Q: The target is a DUF4168 domain-containing protein from unclassified Moorena: MVGCSSSPDPDPTAAIPTVASSEVKSQELKNYAKAVLAIDQNRQGVYEDIQELTKDKDKIVPEINCTQVKTIAALRRNIRDLAVNYCNRSKTIAESHDLTISRFNSITVSAQSDQKLQRRIHNELVRLQQN

The starting binder is a nanobody, numbered sequentially along its chain: EVQLVESGGGLVQPGGSLRLSCAASGSTFRYFSGAWYRQAPGKGRELVAGIDFFRSTKYADSVKGRFTISRDNAKNTLYLQMNSLRPEDTAVYYCAFSNSLTVTPDGRVYWGQGTLVTVSS

Predicted complex (target, then binder):
Amino acid sequence: MVGCSSSPDPDPTAAIPTVASSEVKSQELKNYAKAVLAIDQNRQGVYEDIQELTKDKDKIVPEINCTQVKTIAALRRNIRDLAVNYCNRSKTIAESHDLTISRFNSITVSAQSDQKLQRRIHNELVRLQQN
Amino acid sequence: EVQLVESGGGLVQPGGSLRLSCAASGSTFRYFSGAWYRQAPGKGRELVAGIDFFRSTKYADSVKGRFTISRDNAKNTLYLQMNSLRPEDTAVYYCAFSNSLTVTPDGRVYWGQGTLVTVSS
Repeated sequence: MVGCSSSPDPDPTAAIPTVASSEVKSQELKNYAKAVLAIDQNRQGVYEDIQELTKDKDKIVPEINCTQVKTIAALRRNIRDLAVNYCNRSKTIAESHDLTISRFNSITVSAQSDQKLQRRIHNELVRLQQN
Repeated sequence: EVQLVESGGGLVQPGGSLRLSCAASGSTFRYFSGAWYRQAPGKGRELVAGIDFFRSTKYADSVKGRFTISRDNAKNTLYLQMNSLRPEDTAVYYCAFSNSLTVTPDGRVYWGQGTLVTVSS
């Protein structure tokens, strides 16, 4: 999951390669959706834990971006530990569904600007929740 | 019937804080993008903050660093934490859920009725 903004300096976190909707075949789309659902279940719990650690409604709960190592390293230690664990588990989940983390991230980034791919993913997520 | 109910608006002095909530019922929106819009008197409705299914966020330039959007899918609720409030933040605030994974979708949009935020000294 990436929400990067451009910087004037070259950055080793440079843009993740995108893929066209047509390059994501039906089985890969299904695998991606299964991985996203499993990651989402873990993500909900991680954000609940972070919210509990802050306990103050005025505190900003940081966005966790697993492709942005510097932003994770800058987190307060107990929140950083949760974020690192979440990112490691997310990688394992993607790999268990026949996706490299690189490919998983490319599909995720592409869906943010490709409405056809986004719709295909959304439809598959709805289908999977119905069993 | 899908219903979105905003709460948390009110009168607050400049520099103060408010937390807006948007409780959804009648359907789950965990796979939807969520957003807060606002409309000041005599002006159009503008996007304030959005959060997608992946928890990626976007903000209007005028609120960056002061406002934080969040969501709790278990409670089917969208939040807007508003800090360092200014008189120009005075508006009716509306929550929205869109039938799309991202904040700028072409999907169907569900709107709340709005909650008034007044920032005055």

A: Every structure and binding outcome here comes from prediction, not measurement.

Q: Give a verdict on the binder mutations Arg55 to Val and Asn99 to Thr: tighter, looser, or the same binding?

A: Looser, by prediction, so the starting design stays the reference for comparison. Binder Arg55 lies against target Arg43 and hydrogen-bonds to target Gln44, while binder Asn99 makes a backbone hydrogen bond to target Arg119. The variant cannot be placed reliably, but short, nonpolar valine probably loses arginine's contacts.

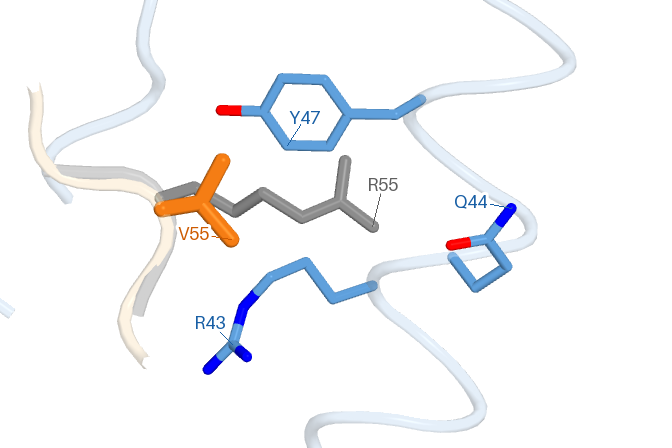
Arg55 to Val, overlaid on the reference pose near target Arg43, Gln44 and Tyr47, with the old side chain gray, the new orange and target residues blue. Only one of the repeated predictions is pictured each time, with dashes for its possible hydrogen bonds; the text follows the consensus of the predictions, so the two can differ.

Q: Tell me if Ser56 to Asn with Thr57 to Ile compromises binding.

A: Yes, predicted binding is compromised. Binder Ser56 only grazes the target, but binder Thr57 hydrogen-bonds to target Glu63. Isoleucine has no hydroxyl to offer that carboxylate, which may contribute, though the new contacts are uncertain.

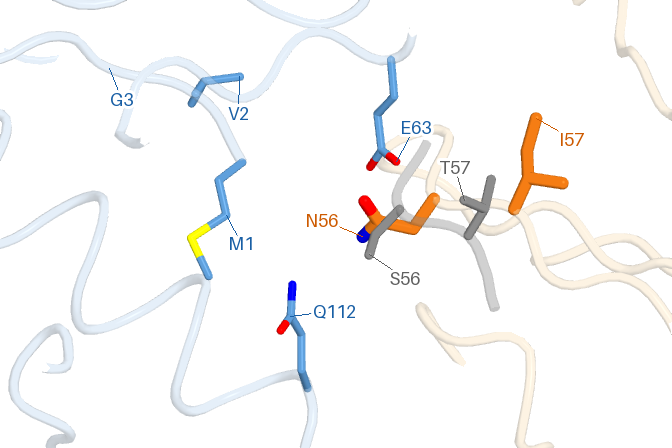
Ser56 to Asn and Thr57 to Ile, with target Met1, Glu63 and Gln112.

Q: Is the variant with Arg55 to Lys and Thr102 to Ser worth pursuing?

A: No, it is predicted to bind worse. Binder Thr102 rests against target Gln112 and Gln118, hydrogen-bonding to the latter. Serine keeps the hydroxyl but drops a methyl group, and lysine keeps arginine's charge with fewer hydrogen-bond donors. Either could matter, and no dependable pose settles it.

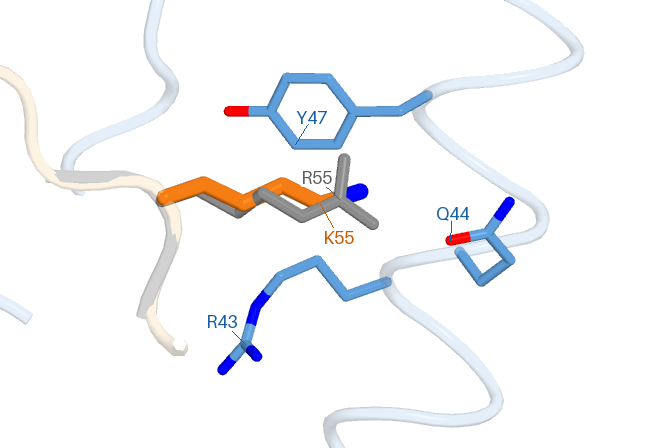
Arg55 to Lys, overlaid on the reference pose beside target Arg43, Gln44 and Tyr47.

Q: Do Ser56 to Asn, Thr57 to Arg, Leu101 to Asn and Thr104 to Gln reduce the binder's affinity?

A: Yes, predicted affinity seems to decrease. Binder Leu101, in the CDR3 loop, nestles against Gln118, Ile121, His122 and Leu125 on a target helix, whereas binder Thr104 only brushes target Gln115. Polar asparagine plausibly suits leucine's partly hydrophobic patch poorly, but the variant's placement is unresolved and no mutation is isolated.

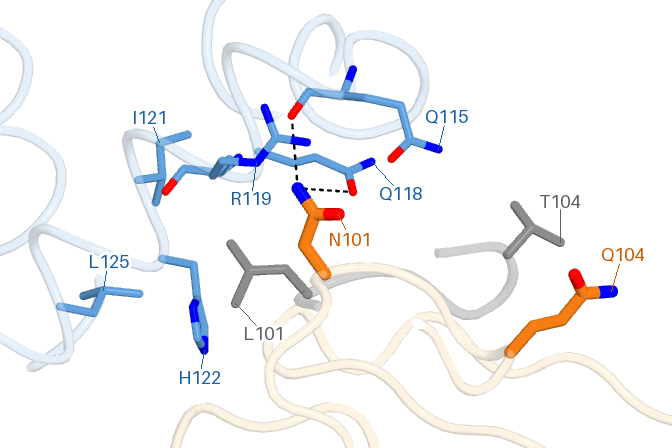
Leu101 to Asn and Thr104 to Gln, with target Gln115, Gln118, Ile121, His122 and Leu125.

Q: Does Asp52 to Lys with Arg55 to Val leave affinity intact?

A: No, computed affinity drops. Binder Asp52 hardly reaches target Gln112, so its contacts say little about reversing its charge. Valine again may give up the bond to target Gln44, although the modelled complex is too uncertain to show it.

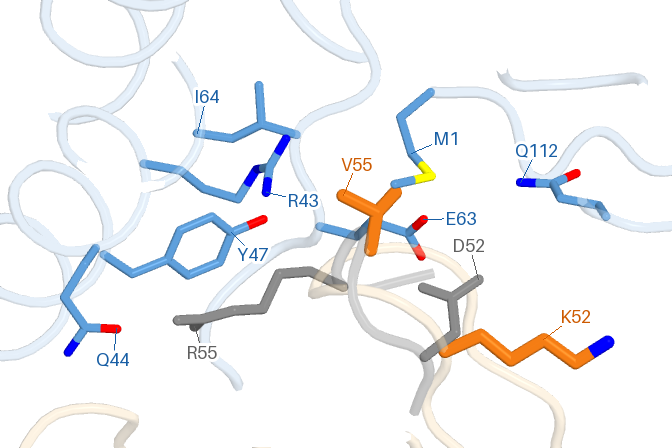
Asp52 to Lys and Arg55 to Val, overlaid on the reference pose near target Arg43, Gln44, Glu63 and Gln112.

Q: What is the verdict on Arg30 to Ser, Tyr31 to Phe, Ser56 to Asn and Lys58 to Asn?

A: Looser binding is predicted, with no clear docking position. In the reference, binder Arg30 forms a salt bridge with target Asp40, binder Tyr31 hydrogen-bonds to target Gln129, and binder Lys58 has no lasting contact. Removing the arginine's charge and the tyrosine's hydroxyl could cost both links, but the effects cannot be separated.

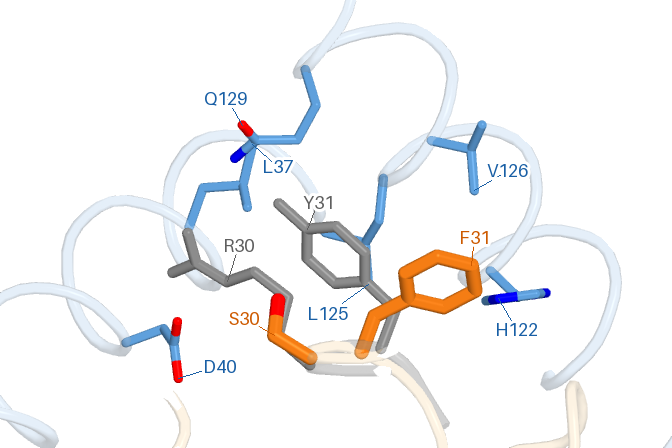
Arg30 to Ser and Tyr31 to Phe, overlaid on the reference pose near target Leu37, Asp40, Leu125 and Gln129.

Q: Tell me if Asp52 to His, Phe53 to Met, Ser56 to Lys and Asn99 to Glu compromise binding.

A: Yes, modelled binding suffers. Binder Phe53 sits against target Val36, Asp40 and Leu125. Flexible methionine may fill that space less well than a flat ring, though the variant has no trustworthy pose and the other mutations may contribute.

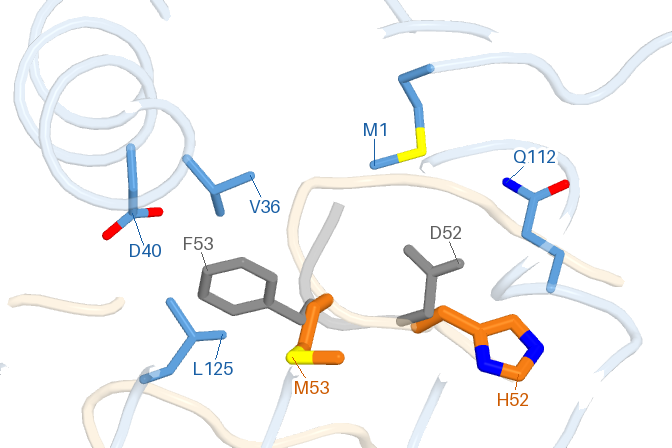
Phe53 to Met and Asp52 to His, overlaid on the reference pose near target Val36, Asp40, Gln112 and Leu125.

Q: Is combining Phe32 to Gln, Asp52 to Val, Asp106 to Leu and Gly107 to Tyr worth pursuing?

A: No, it is expected to bind worse. Binder Asp106 hydrogen-bonds to target Gln115, which a leucine side chain cannot do. The other replaced residues merely skim the target, and where their replacements sit is unclear.

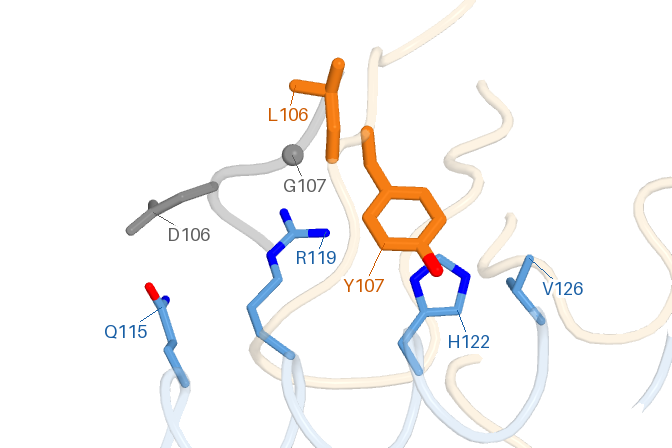
Asp106 to Leu and Gly107 to Tyr, overlaid on the reference pose near target Gln115, Arg119 and His122.

Q: Does Ser56 to Tyr with Ser100 to Phe reduce affinity?

A: Yes, it seems to decrease in the prediction. Binder Ser100 hydrogen-bonds to target Gln118, and binder Ser56 lightly touches target Met1, Glu63 and Gln112. Large rings might crowd these spots, but there is no reliable structure to check.

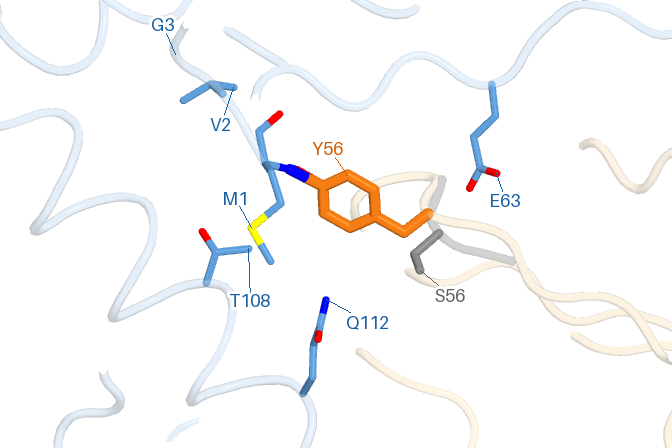
Ser56 to Tyr, with target Met1, Glu63, Thr108 and Gln112.

Q: Does Gly34 to Met with Phe54 to Trp leave affinity intact?

A: Predicted affinity actually increases greatly, and this variant becomes the reference. Binder Phe54 touches target Met1, Val36 and Thr108. Tryptophan, larger and carrying a ring NH, hydrogen-bonds to target Tyr32 and lies against target Thr108, Ala111 and Gln112. Elsewhere, binder Phe32 settles onto target His122 and Leu125, while binder Tyr31 leaves target Leu125 and Gln129.

Binder position 34 makes no stable target contact before or after. Methionine could still help by supporting the loops, so tryptophan cannot take sole credit.

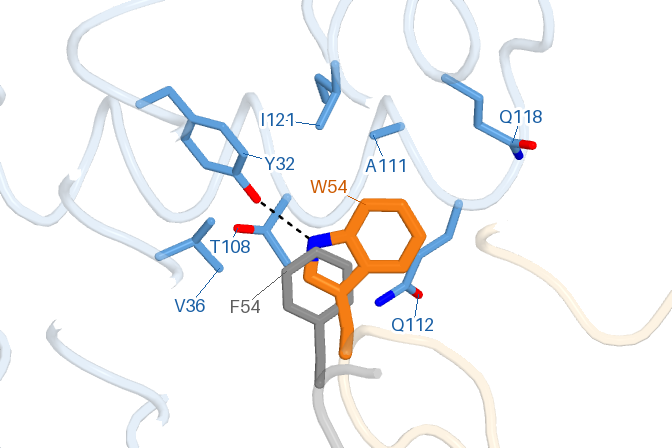
Phe54 to Trp, with target Tyr32, Val36, Thr108, Ala111 and Gln112.

Q: Give a verdict on adding Arg55 to Tyr and Leu101 to Met: tighter, looser, or the same?

A: Looser in the prediction, so neither is kept. In this reference, binder Arg55 forms a salt bridge with target Asp40 and a hydrogen bond with target Gln44. Tyrosine leans on target Arg43 and Tyr47 but loses both links, a possible cause. Binder Met101 keeps leucine's contacts with target Gln118, Ile121 and His122.

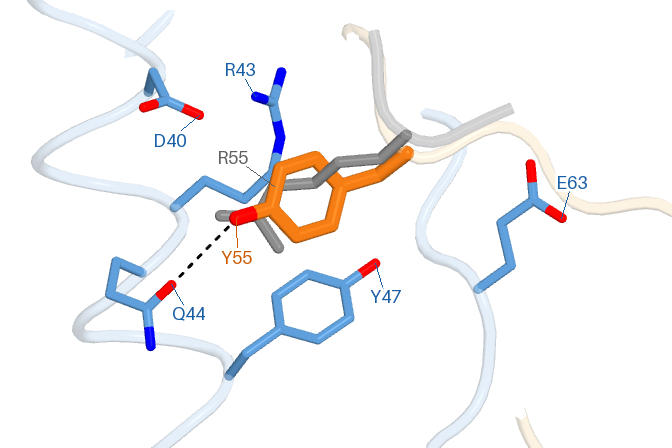
Arg55 to Tyr, with target Asp40, Arg43, Gln44 and Tyr47.

Q: Tell me if Arg30 to His, Phe32 to Ile, Phe53 to Gln and Leu101 to Gly compromise binding.

A: Yes, predicted binding is severely compromised, and the reference stands. There, binder Arg30 touches target Gln129, while binder Phe32, Phe53 and Leu101 together cover target Val36, Leu37, Ile121, His122 and Leu125. Smaller or more polar replacements probably strip away much of that hydrophobic cover, though no convincing pose emerges.

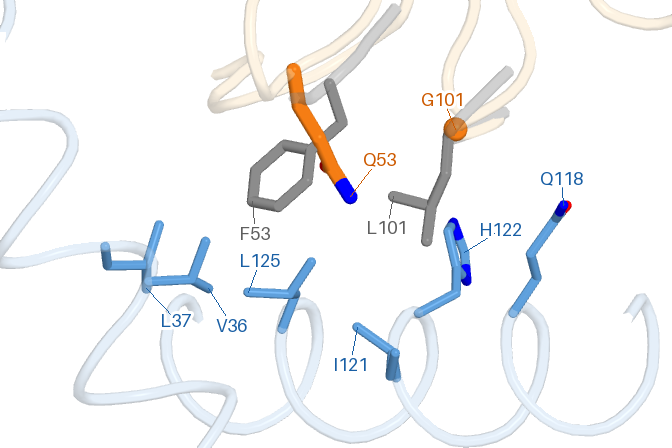
Leu101 to Gly and Phe53 to Gln, overlaid on the reference pose near target Val36, Leu37, Ile121, His122 and Leu125.

Q: Is the variant with Tyr31 to Phe and Arg55 to His worth pursuing?

A: Yes, it is predicted to bind better and becomes the reference. Binder Tyr31 has no steady partner beforehand, whereas phenylalanine, lacking the polar hydroxyl, tucks against target Leu37, His122, Leu125, Val126 and Gln129. Binder His55 gives up the links to target Asp40 and Gln44 but stays against target Arg43. Being mostly neutral, it may relieve the repulsion between the arginines.

The pose also shifts: binder Asp72 gains contacts with target Gln44 and Tyr47, and binder Phe32 loses its packing. Neither mutation is isolated, and Tyr31 to Phe also appears in an earlier losing combination, so context may matter.

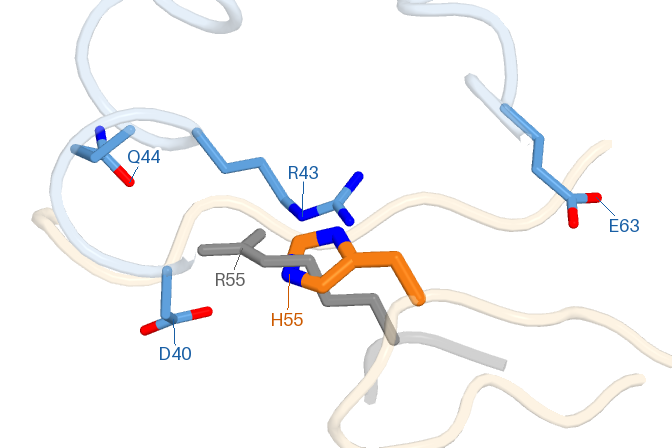
Arg55 to His, with target Asp40, Arg43, Gln44 and Glu63.

Q: Do Trp54 to Phe, Asn99 to Asp, Ser100 to Thr and Val103 to Pro reduce affinity?

A: No, predicted affinity seems to increase, making this the reference. The restored binder Phe54 loses the bond to target Tyr32 but fits against target Val36, Thr108 and Ala111. Binder positions 99 and 100 lose their hydrogen bonds to target His122 and Gln118, and position 103 has no steady contact either way.

These local changes do not explain the gain. It may come from binder Ile51 and His55 now engaging target Glu63, or from proline stiffening CDR3.

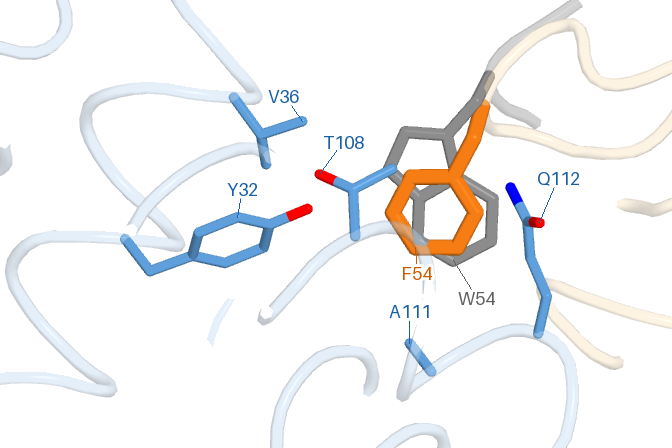
Trp54 to Phe, with target Tyr32, Val36, Thr108 and Ala111.

Q: Does Phe32 to Tyr with Asp52 to Thr leave affinity intact?

A: No, modelled affinity drops, so neither is kept. Binder Tyr32 gains contact with target His122, while binder Thr52 loses aspartate's faint touch on target Gln112. Binder Phe31 meanwhile loses its packing against target His122 and Val126, despite a new backbone bond to the former. Tyrosine may be displacing a better-placed neighbour.

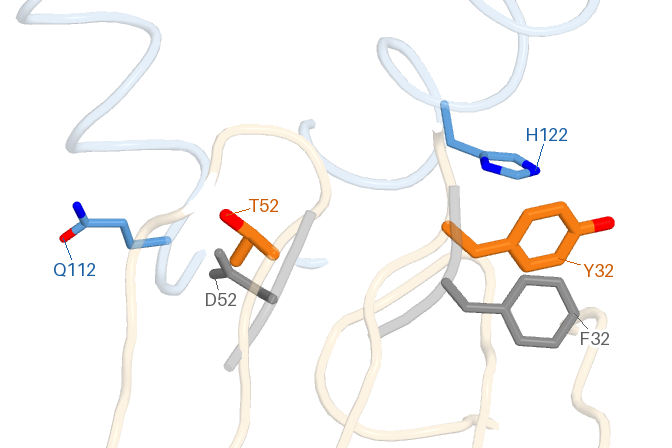
Phe32 to Tyr and Asp52 to Thr, with target Gln112 and His122.

Q: Which design comes out best overall?

A: The one carrying Tyr31 to Phe, Gly34 to Met, Arg55 to His, Asn99 to Asp, Ser100 to Thr and Val103 to Pro, with Phe54 restored. Its interface is confidently modelled, and it is predicted to bind far better than the start.

Its sequence is: EVQLVESGGGLVQPGGSLRLSCAASGSTFRFFSMAWYRQAPGKGRELVAGIDFFHSTKYADSVKGRFTISRDNAKNTLYLQMNSLRPEDTAVYYCAFSDTLTPTPDGRVYWGQGTLVTVSS

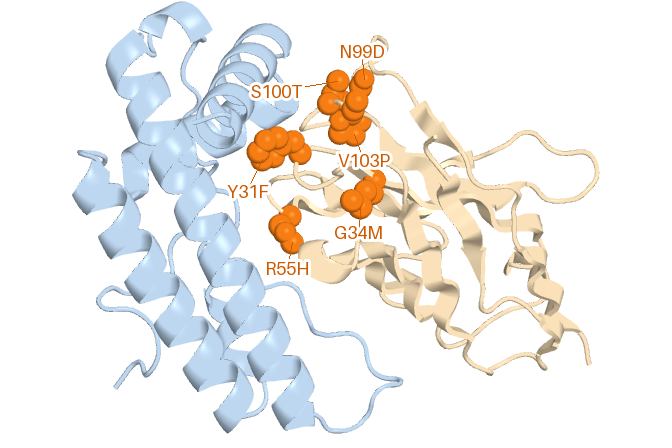
The whole final complex, with the target pale blue, the binder pale orange and side chains that differ from the start as orange spheres.

Q: What does this target want from a binder?

A: The predictions favor large hydrophobic side chains against its helices. Binder Phe31, Phe53 and Leu101 converge on target Leu125 and extend over target Val36, Leu37, Ile121 and Val126. An aromatic at binder position 54 covers target Thr108 and Ala111, with both phenylalanine and tryptophan appearing in improved designs.

Around that core, they favor complementary polar groups: binder Arg30 with target Asp40, binder Asp106 with target Arg119, the binder's framework Asp72 with target Gln44, and binder His55 between target Arg43 and Glu63. Binder Met34 and Pro103 accompany gains, though their own contributions are unknown.

The predictions disfavor combinations that make binder Phe53 or Leu101 smaller or polar, put valine, lysine or tyrosine at binder position 55, or replace binder Asp52 or Ser56. Every trial changes several residues, so these preferences remain inferences.